# Mutating an antibody Fv against a BRCT domain-containing protein

The target is a BRCT domain-containing protein.

Target sequence: MADLKGKTFCFTGKLDSMTRKEAQELVEKHGGVSKSSVVKNLTYLVSNSDKETTKIIKAKEQGTKIITEKQFLELIK

Starting Fv, with heavy (HC) and light (LC) chains each numbered sequentially: VH: QITLKESGPTLVKPTQTLTLTCTFSGFSLDTAGVGVSWIRQPPGKALEWLASIFPYDLKVNNPSLKSRLTVTKDTSKNQVVLTMTNMDPVDTATYYCARRRIIDDIGVGFDVWGQGTLVTVSS VL: DIQMTQSPSSLSTSVGDRVTITCRASQGIDDDLAWYQQKPGKAPKLLIYAASDLYSGVASRFSGSGSGTDFTFTISSLQPEDVATYFCQQQYLLLATFGQGTKLEIK

Here is the predicted structure of the unmutated complex.
Amino acid sequence: MADLKGKTFCFTGKLDSMTRKEAQELVEKHGGVSKSSVVKNLTYLVSNSDKETTKIIKAKEQGTKIITEKQFLELIK
Amino acid sequence: QITLKESGPTLVKPTQTLTLTCTFSGFSLDTAGVGVSWIRQPPGKALEWLASIFPYDLKVNNPSLKSRLTVTKDTSKNQVVLTMTNMDPVDTATYYCARRRIIDDIGVGFDVWGQGTLVTVSS
Amino acid sequence: DIQMTQSPSSLSTSVGDRVTITCRASQGIDDDLAWYQQKPGKAPKLLIYAASDLYSGVASRFSGSGSGTDFTFTISSLQPEDVATYFCQQQYLLLATFGQGTKLEIK
């Protein structure tokens, strides 16, 4: 099953259901690619934080879509 | 103090559906980094994980049993319910519920367990 | 799915001895491994998480090491209260798989 094929993900901040490492493993399991930073052409930045971190600011500047953990989980269901 | 307790029938006939309730206190299923899992152990045998429920109603079932298992939660009652269909004598085991917790943001573990309830499947 | 193989299946040794139990995963699981102690008639107790980190309140004679596929659990000096069955458990991809257990007895 290749639900995330062609998509790249970066995680910032704590998640509620799993560790960030576990979330990265799930991305790879579903055919996506995990990134440690907000690279150009990043598909999604996943964040539960309201705080504007460096990653969130960079994502907004380049137009990267920011989603919550709940929205991420909906993508892999 | 964190506690979990399993409740439900102790004797079930083959083909019947088992329903077990885990009632817990000292934490909430709305707490980040906390989930509840069901694990069973046939007498004298290894532990077998059955299912977990996490925040955002994320549910993961043991793939070898997943068509038989349903896990639901009632956050207002601090309860998690396991339903297991088509019981067979090989399903005779002690059934535990346990808290699965993210520890120090780097690892996970079943850090608090209920005492377990023995369920016998017999004619 | 990931299989966990423990060795040995049982072990009989003396108070004060160093005890070593191994666990092998059928594929790489990084350090996503925990160790549990279970005494007869009781629920398991978490001893070690993340392969090597001691859970709160666990005696310092217990330790764990390894990453990838090969993991080791050690009791530096066996005490009488350590008689139990020990299980490793992987937690890769939100799944959980236990090893078959190692029964530890005192001669």

All structures and binding effects here, however plausible, are computed rather than measured.

## Trial 1

In silico, HC Arg100Ile + Asp105Ser + Ile106Thr should sharply lower affinity relative to the starting design, the first incumbent. In the incumbent's CDR-H3, Arg100 forms a salt bridge with target Glu22, Asp105 forms one with target Lys14, and Ile106 grazes target Thr19. The variant cannot be placed reliably on the target. Losing both charge pairs without replacement may be responsible.

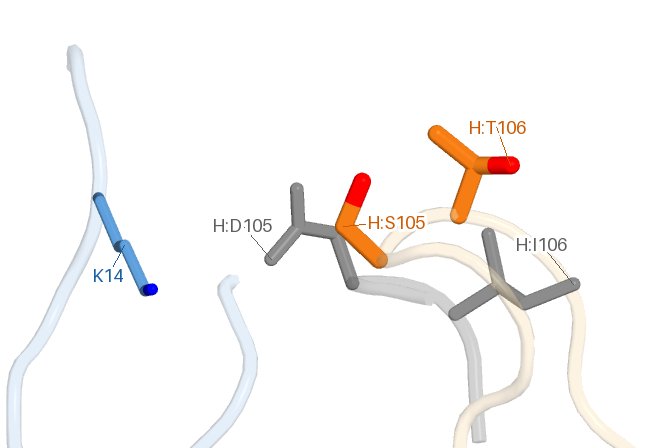
HC Asp105Ser + Ile106Thr near target Lys14, with old side chains gray, new ones orange and target residues blue. Here and below, any dashes link polar atoms that lie close in one sampled model; a bond that most other predictions lack is treated as absent in the text.

## Trial 2

HC Pro55Ser + HC Tyr56Asp + LC Asp30Asn is predicted to impair binding severely. In CDR-H2, Pro55 rests on target Asp16 and Ser17, while Tyr56 hydrogen-bonds to target Asp16 and lies against Glu69, Lys70 and Leu73. LC Asp30 pairs with target Lys21. No dependable pose emerges, but replacing the ring with a carboxylate beside acidic residues plausibly trades packing for repulsion.

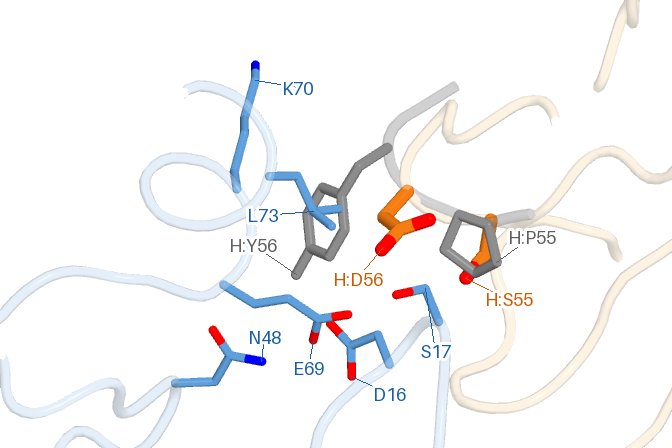
HC Pro55Ser + Tyr56Asp overlaid on the incumbent's pose, near target Asp16, Ser17, Glu69, Lys70 and Leu73.

## Trial 3

The computed change in binding for HC Phe54Asp + LC Asp30Ser is a large decrease. HC Phe54 only brushes target Ser17, whereas LC Asp30, in CDR-L1, makes a salt bridge to target Lys21 that serine cannot supply. The variant's placement is uncertain, and either mutation could carry the cost.

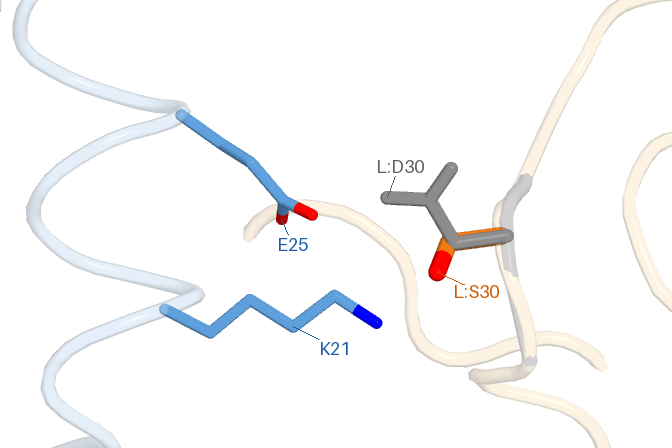
LC Asp30Ser overlaid on the incumbent's pose, beside target Lys21 and Glu25.

## Trial 4

In the model, HC Arg100Asn + LC Asp32Trp should greatly reduce affinity. The original residues form salt bridges with target Glu22 and Lys21, respectively. Both replacements are neutral, and tryptophan may also crowd the target helix, although there is no trustworthy pose to confirm this.

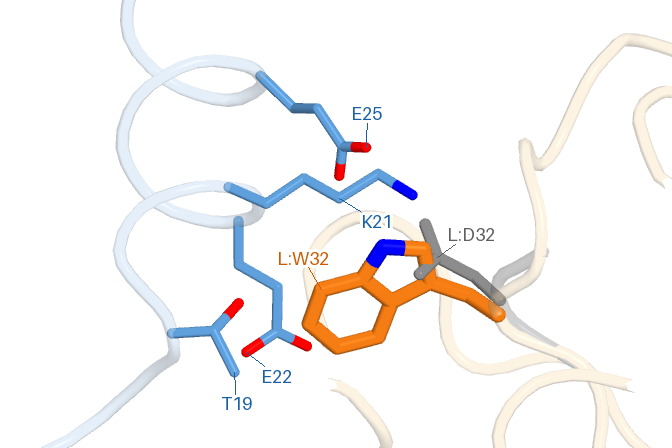
LC Asp32Trp overlaid on the incumbent's pose, with target Thr19, Lys21, Glu22 and Glu25.

## Trial 5

For HC Phe54Ser + Tyr56Lys + Asp105Leu, the prediction is a major impairment. The mutations remove the light touch of HC Phe54 on target Ser17, the ring spanning target Asp16 and Leu73, and the charge paired with target Lys14. The complex is not modelled convincingly. Lysine might suit the nearby acids, but it is probably a poor substitute for tyrosine's flat packing surface.

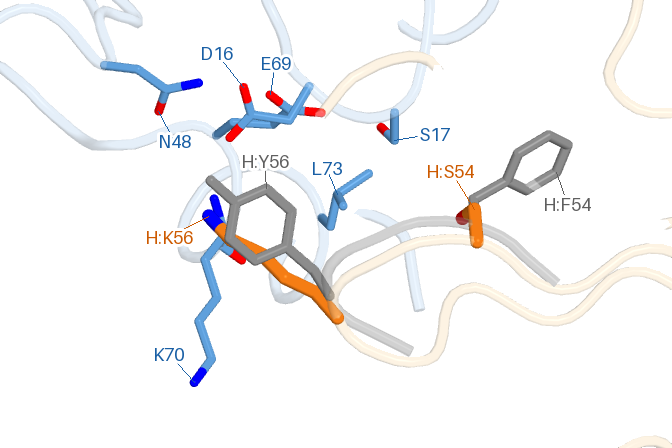
HC Phe54Ser + Tyr56Lys overlaid on the incumbent's pose, near target Asp16, Ser17, Glu69, Lys70 and Leu73.

## Trial 6

Predicted binding falls steeply with HC Arg100Gly + Ile106Ser. Glycine gives up the salt bridge to target Glu22 and may loosen CDR-H3, while serine removes hydrophobic bulk near target Thr19. Without a reliable structure, these explanations remain tentative.

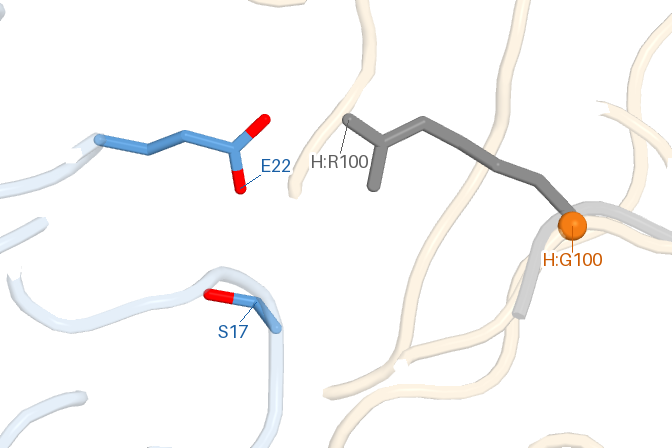
HC Arg100Gly overlaid on the incumbent's pose, with target Ser17 and Glu22.

## Trial 7

In silico, HC Pro55Asn + HC Arg100Ser + LC Leu93Val should weaken binding greatly, so the starting design remains the incumbent. LC Leu93, in CDR-L3, lies across target Glu25, Leu26 and Lys29, which the shorter valine may struggle to reach. The proline against target Asp16 and Ser17 and the arginine paired with target Glu22 are also gone. No clear pose is available to separate these effects.

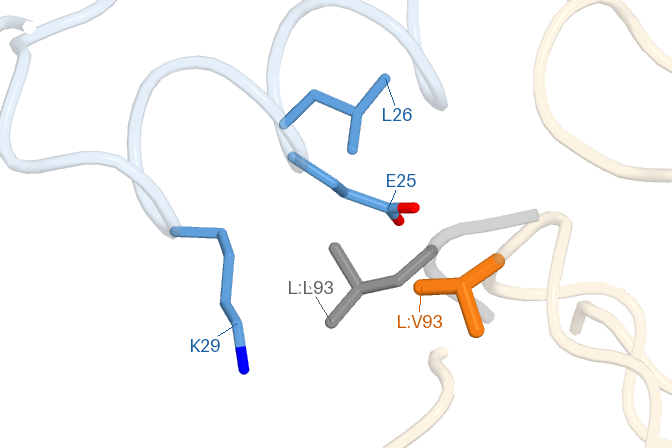
LC Leu93Val overlaid on the incumbent's pose, facing target Glu25, Leu26 and Lys29.

## Trial 8

LC Gln91Arg is predicted to bring a large improvement, and the variant becomes the incumbent. Glutamine at this CDR-L3 position scarcely reaches target Glu22. Arginine packs against it and forms salt bridges with both Glu22 and Glu25, and LC Leu93 gains a backbone hydrogen bond to target Glu25.

There are costs: the arginine sits near the like-charged target Lys21, which loses its packing with LC Asp30 and its salt bridge with LC Asp31. Matching the helix's glutamates with a long, positive side chain appears to outweigh them.

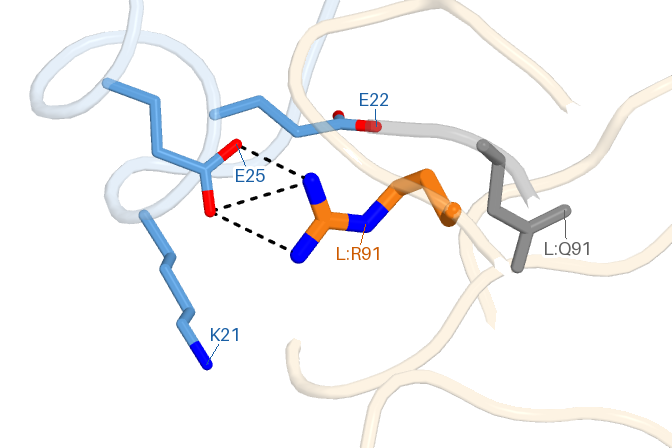
LC Gln91Arg beside target Lys21, Glu22 and Glu25.

## Trial 9

The computed effect of HC Phe54Ala is a large decrease in binding, and the mutation is dropped. Both residues contact target Ser17, and the only contact lost is between HC Ile102 and target Thr19. The ring might support neighbouring loops in this particular background, but the contacts do not explain so large a fall.

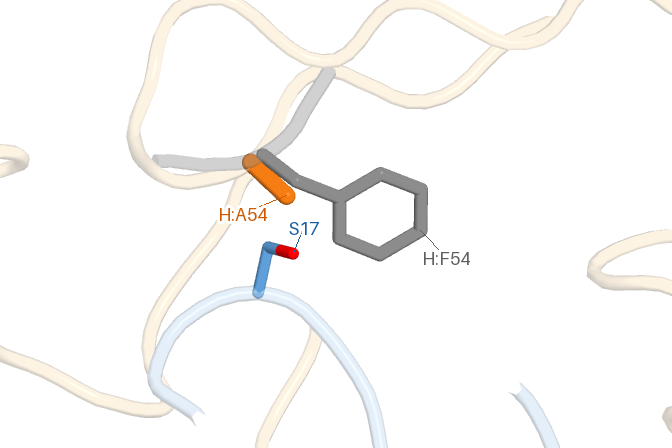
HC Phe54Ala beside target Ser17.

## Trial 10

By calculation, LC Asp30Tyr + Arg91Tyr + Tyr92Arg should lower affinity drastically. The new tyrosines cannot keep the salt bridges from LC Asp30 to target Lys21 or from LC Arg91 to target Glu22 and Glu25. Arginine in place of LC Tyr92, which leans on target Glu25, apparently fails to compensate. The pose is unresolved, but trial 8 makes the loss of LC Arg91 a likely contributor.

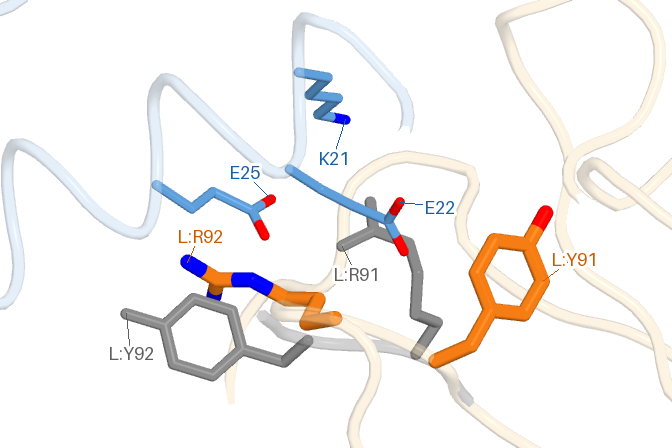
LC Arg91Tyr + Tyr92Arg overlaid on the incumbent's pose, with target Lys21, Glu22 and Glu25.

## Trial 11

Severe impairment is expected from HC Leu58Glu + HC Val108Ile + LC Tyr92Arg. In the incumbent, HC Leu58 meets target Leu73, HC Val108 skims target Thr19 and Glu22, and LC Tyr92 rests on target Glu25. A charge would suit the leucine-to-leucine contact poorly, but the variant has no credible pose and the other mutations may share the blame.

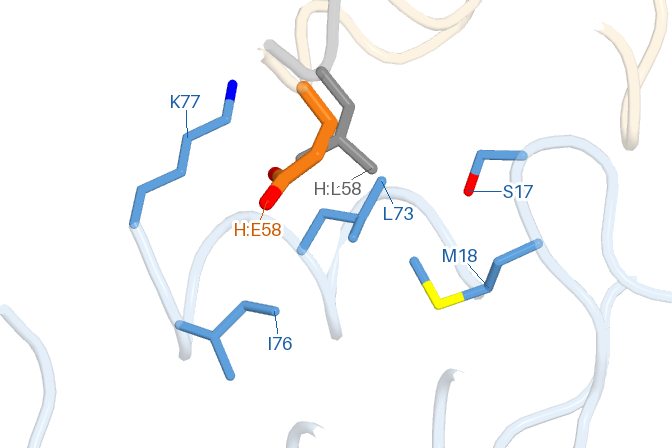
HC Leu58Glu overlaid on the incumbent's pose, near target Ser17, Met18, Leu73, Ile76 and Lys77.

## Trial 12

Predicted binding increases with HC Arg100Phe + LC Asp53Asn + LC Tyr92Lys, and all three pass into the incumbent. LC Lys92 replaces packing on target Glu25 with a salt bridge, despite lying close to target Lys21. HC Phe100 gives up the bridge to target Glu22 and makes no lasting contact, while LC position 53, in CDR-L2, has none before or after. HC Asp105 shifts its salt bridge from target Lys14 to Arg20 and also hydrogen-bonds to that residue's backbone, and HC Ile102 exchanges target Thr19 for Ser17.

HC Arg100 may be dispensable now that LC Arg91 pairs with target Glu22. No single mutation can be credited with the gain.

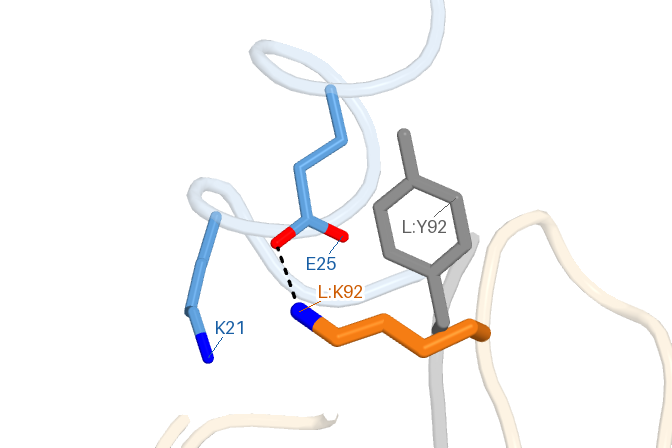
LC Tyr92Lys beside target Lys21 and Glu25.

## Trial 13

In silico, HC Tyr56His + HC Phe100Ser + LC Lys92Arg should lower affinity. Histidine keeps the hydrogen bond to target Asp16 but no longer reaches Lys70. LC Arg92 preserves the bridge to target Glu25, and HC position 100 still lacks a stable contact. Elsewhere, HC Asp105 loses its hydrogen bond to target Arg20, and LC Leu94 leaves target Leu26. The smaller ring and these indirect losses may together explain the decline.

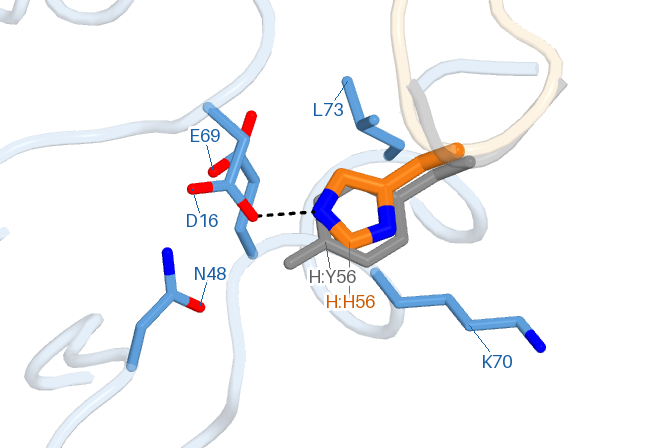
HC Tyr56His among target Asp16, Asn48, Glu69, Lys70 and Leu73.

## Trial 14

HC Ile102Val + LC Asp32Ser + LC Leu94Phe is modelled as an impairment, and the incumbent stands. HC Val102 retains target Ser17 and Met18 and adds Thr19, while LC Phe94 covers target Met18 and Leu26 as leucine does. LC Ser32 removes a like charge near target Glu25 but forfeits the salt bridge to Lys21. That bridge is the most visible loss, though altered hydrophobic fit could also matter.

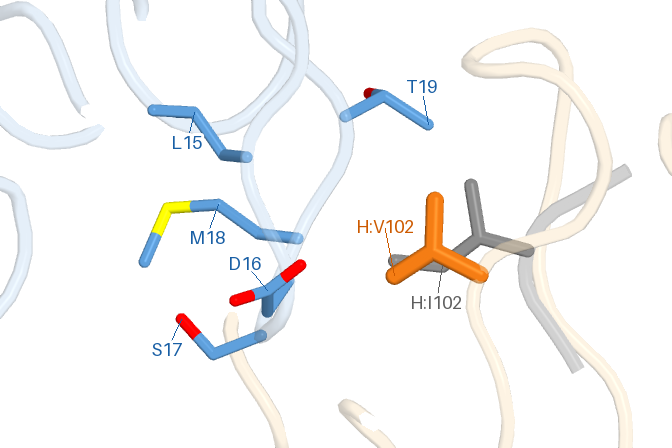
HC Ile102Val along the target stretch from Leu15 to Thr19.

## Trial 15

The computed change in binding for HC Phe54Ala + Ile106Thr is an increase, and both mutations are kept. HC position 54 still touches target Ser17, and neither residue at HC position 106 holds a target contact. HC Ile102 regains packing on target Thr19, and LC Leu94 on target Glu22.

The same alanine is strongly unfavorable in trial 9, so its effect seems to depend on HC Thr106 or on the mutations from trial 12. Its direct contacts do not explain the reversal.

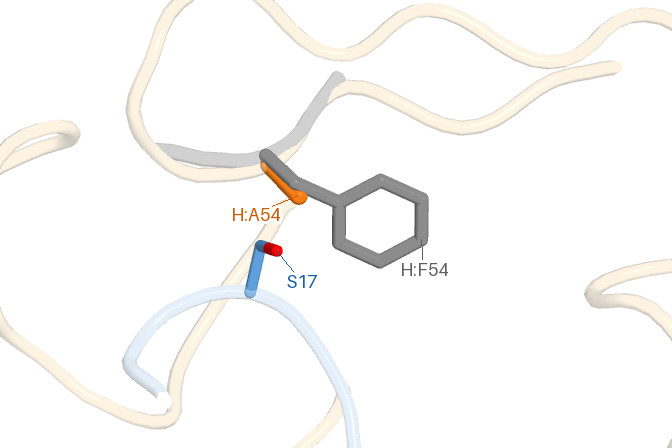
HC Phe54Ala next to target Ser17.

## The final design and the target's preferences

The best design is that of trial 15, predicted to bind far better than the start and with a confidently modelled interface. It carries HC Phe54Ala + Arg100Phe + Ile106Thr and LC Asp53Asn + Gln91Arg + Tyr92Lys.

Final sequence: VH: QITLKESGPTLVKPTQTLTLTCTFSGFSLDTAGVGVSWIRQPPGKALEWLASIAPYDLKVNNPSLKSRLTVTKDTSKNQVVLTMTNMDPVDTATYYCARFRIIDDTGVGFDVWGQGTLVTVSS VL: DIQMTQSPSSLSTSVGDRVTITCRASQGIDDDLAWYQQKPGKAPKLLIYAASNLYSGVASRFSGSGSGTDFTFTISSLQPEDVATYFCQQRKLLLATFGQGTKLEIK

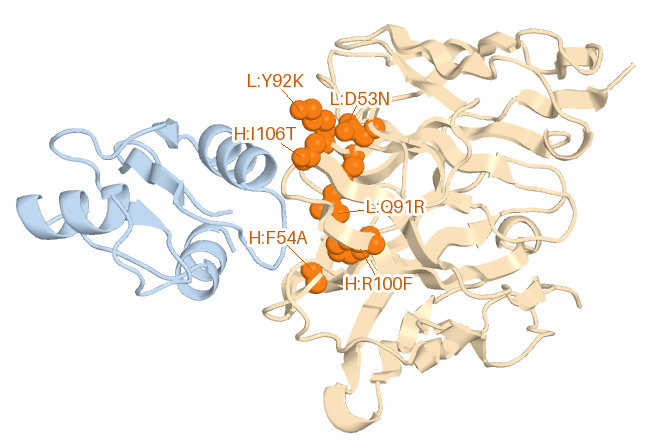
The final complex, with the target pale blue, the binder pale orange and side chains that differ from the start as orange spheres.

Along the target helix, the predictions favor matched charges. The clearest case is LC Arg91 opposite target Glu22. LC Lys92 pairs with target Glu25, and LC Asp30, Asp31 and Asp32 gather around target Lys21. Hydrophobic LC Leu93 and Leu94 cover the adjoining patch around target Met18 and Leu26.

Along the target loop, they favor close packing with anchoring hydrogen bonds. Target Asp16 is held by the HC Gly33 backbone and by HC Tyr56, whose ring also reaches target Glu69, Lys70 and Leu73. Nonpolar HC Ala32, Pro55 and Ile102 line the loop, HC Leu58 meets target Leu73, and acidic HC Asp105 pairs with target Arg20.

The predictions argue against placing charges at HC 56 or 58, removing the CDR-L1 acids, and leaving target Glu22 without a positive partner, although this evidence comes from combined mutations. HC positions 54 and 100 appear to depend on context, so substitutions there are best judged in the design that will carry them.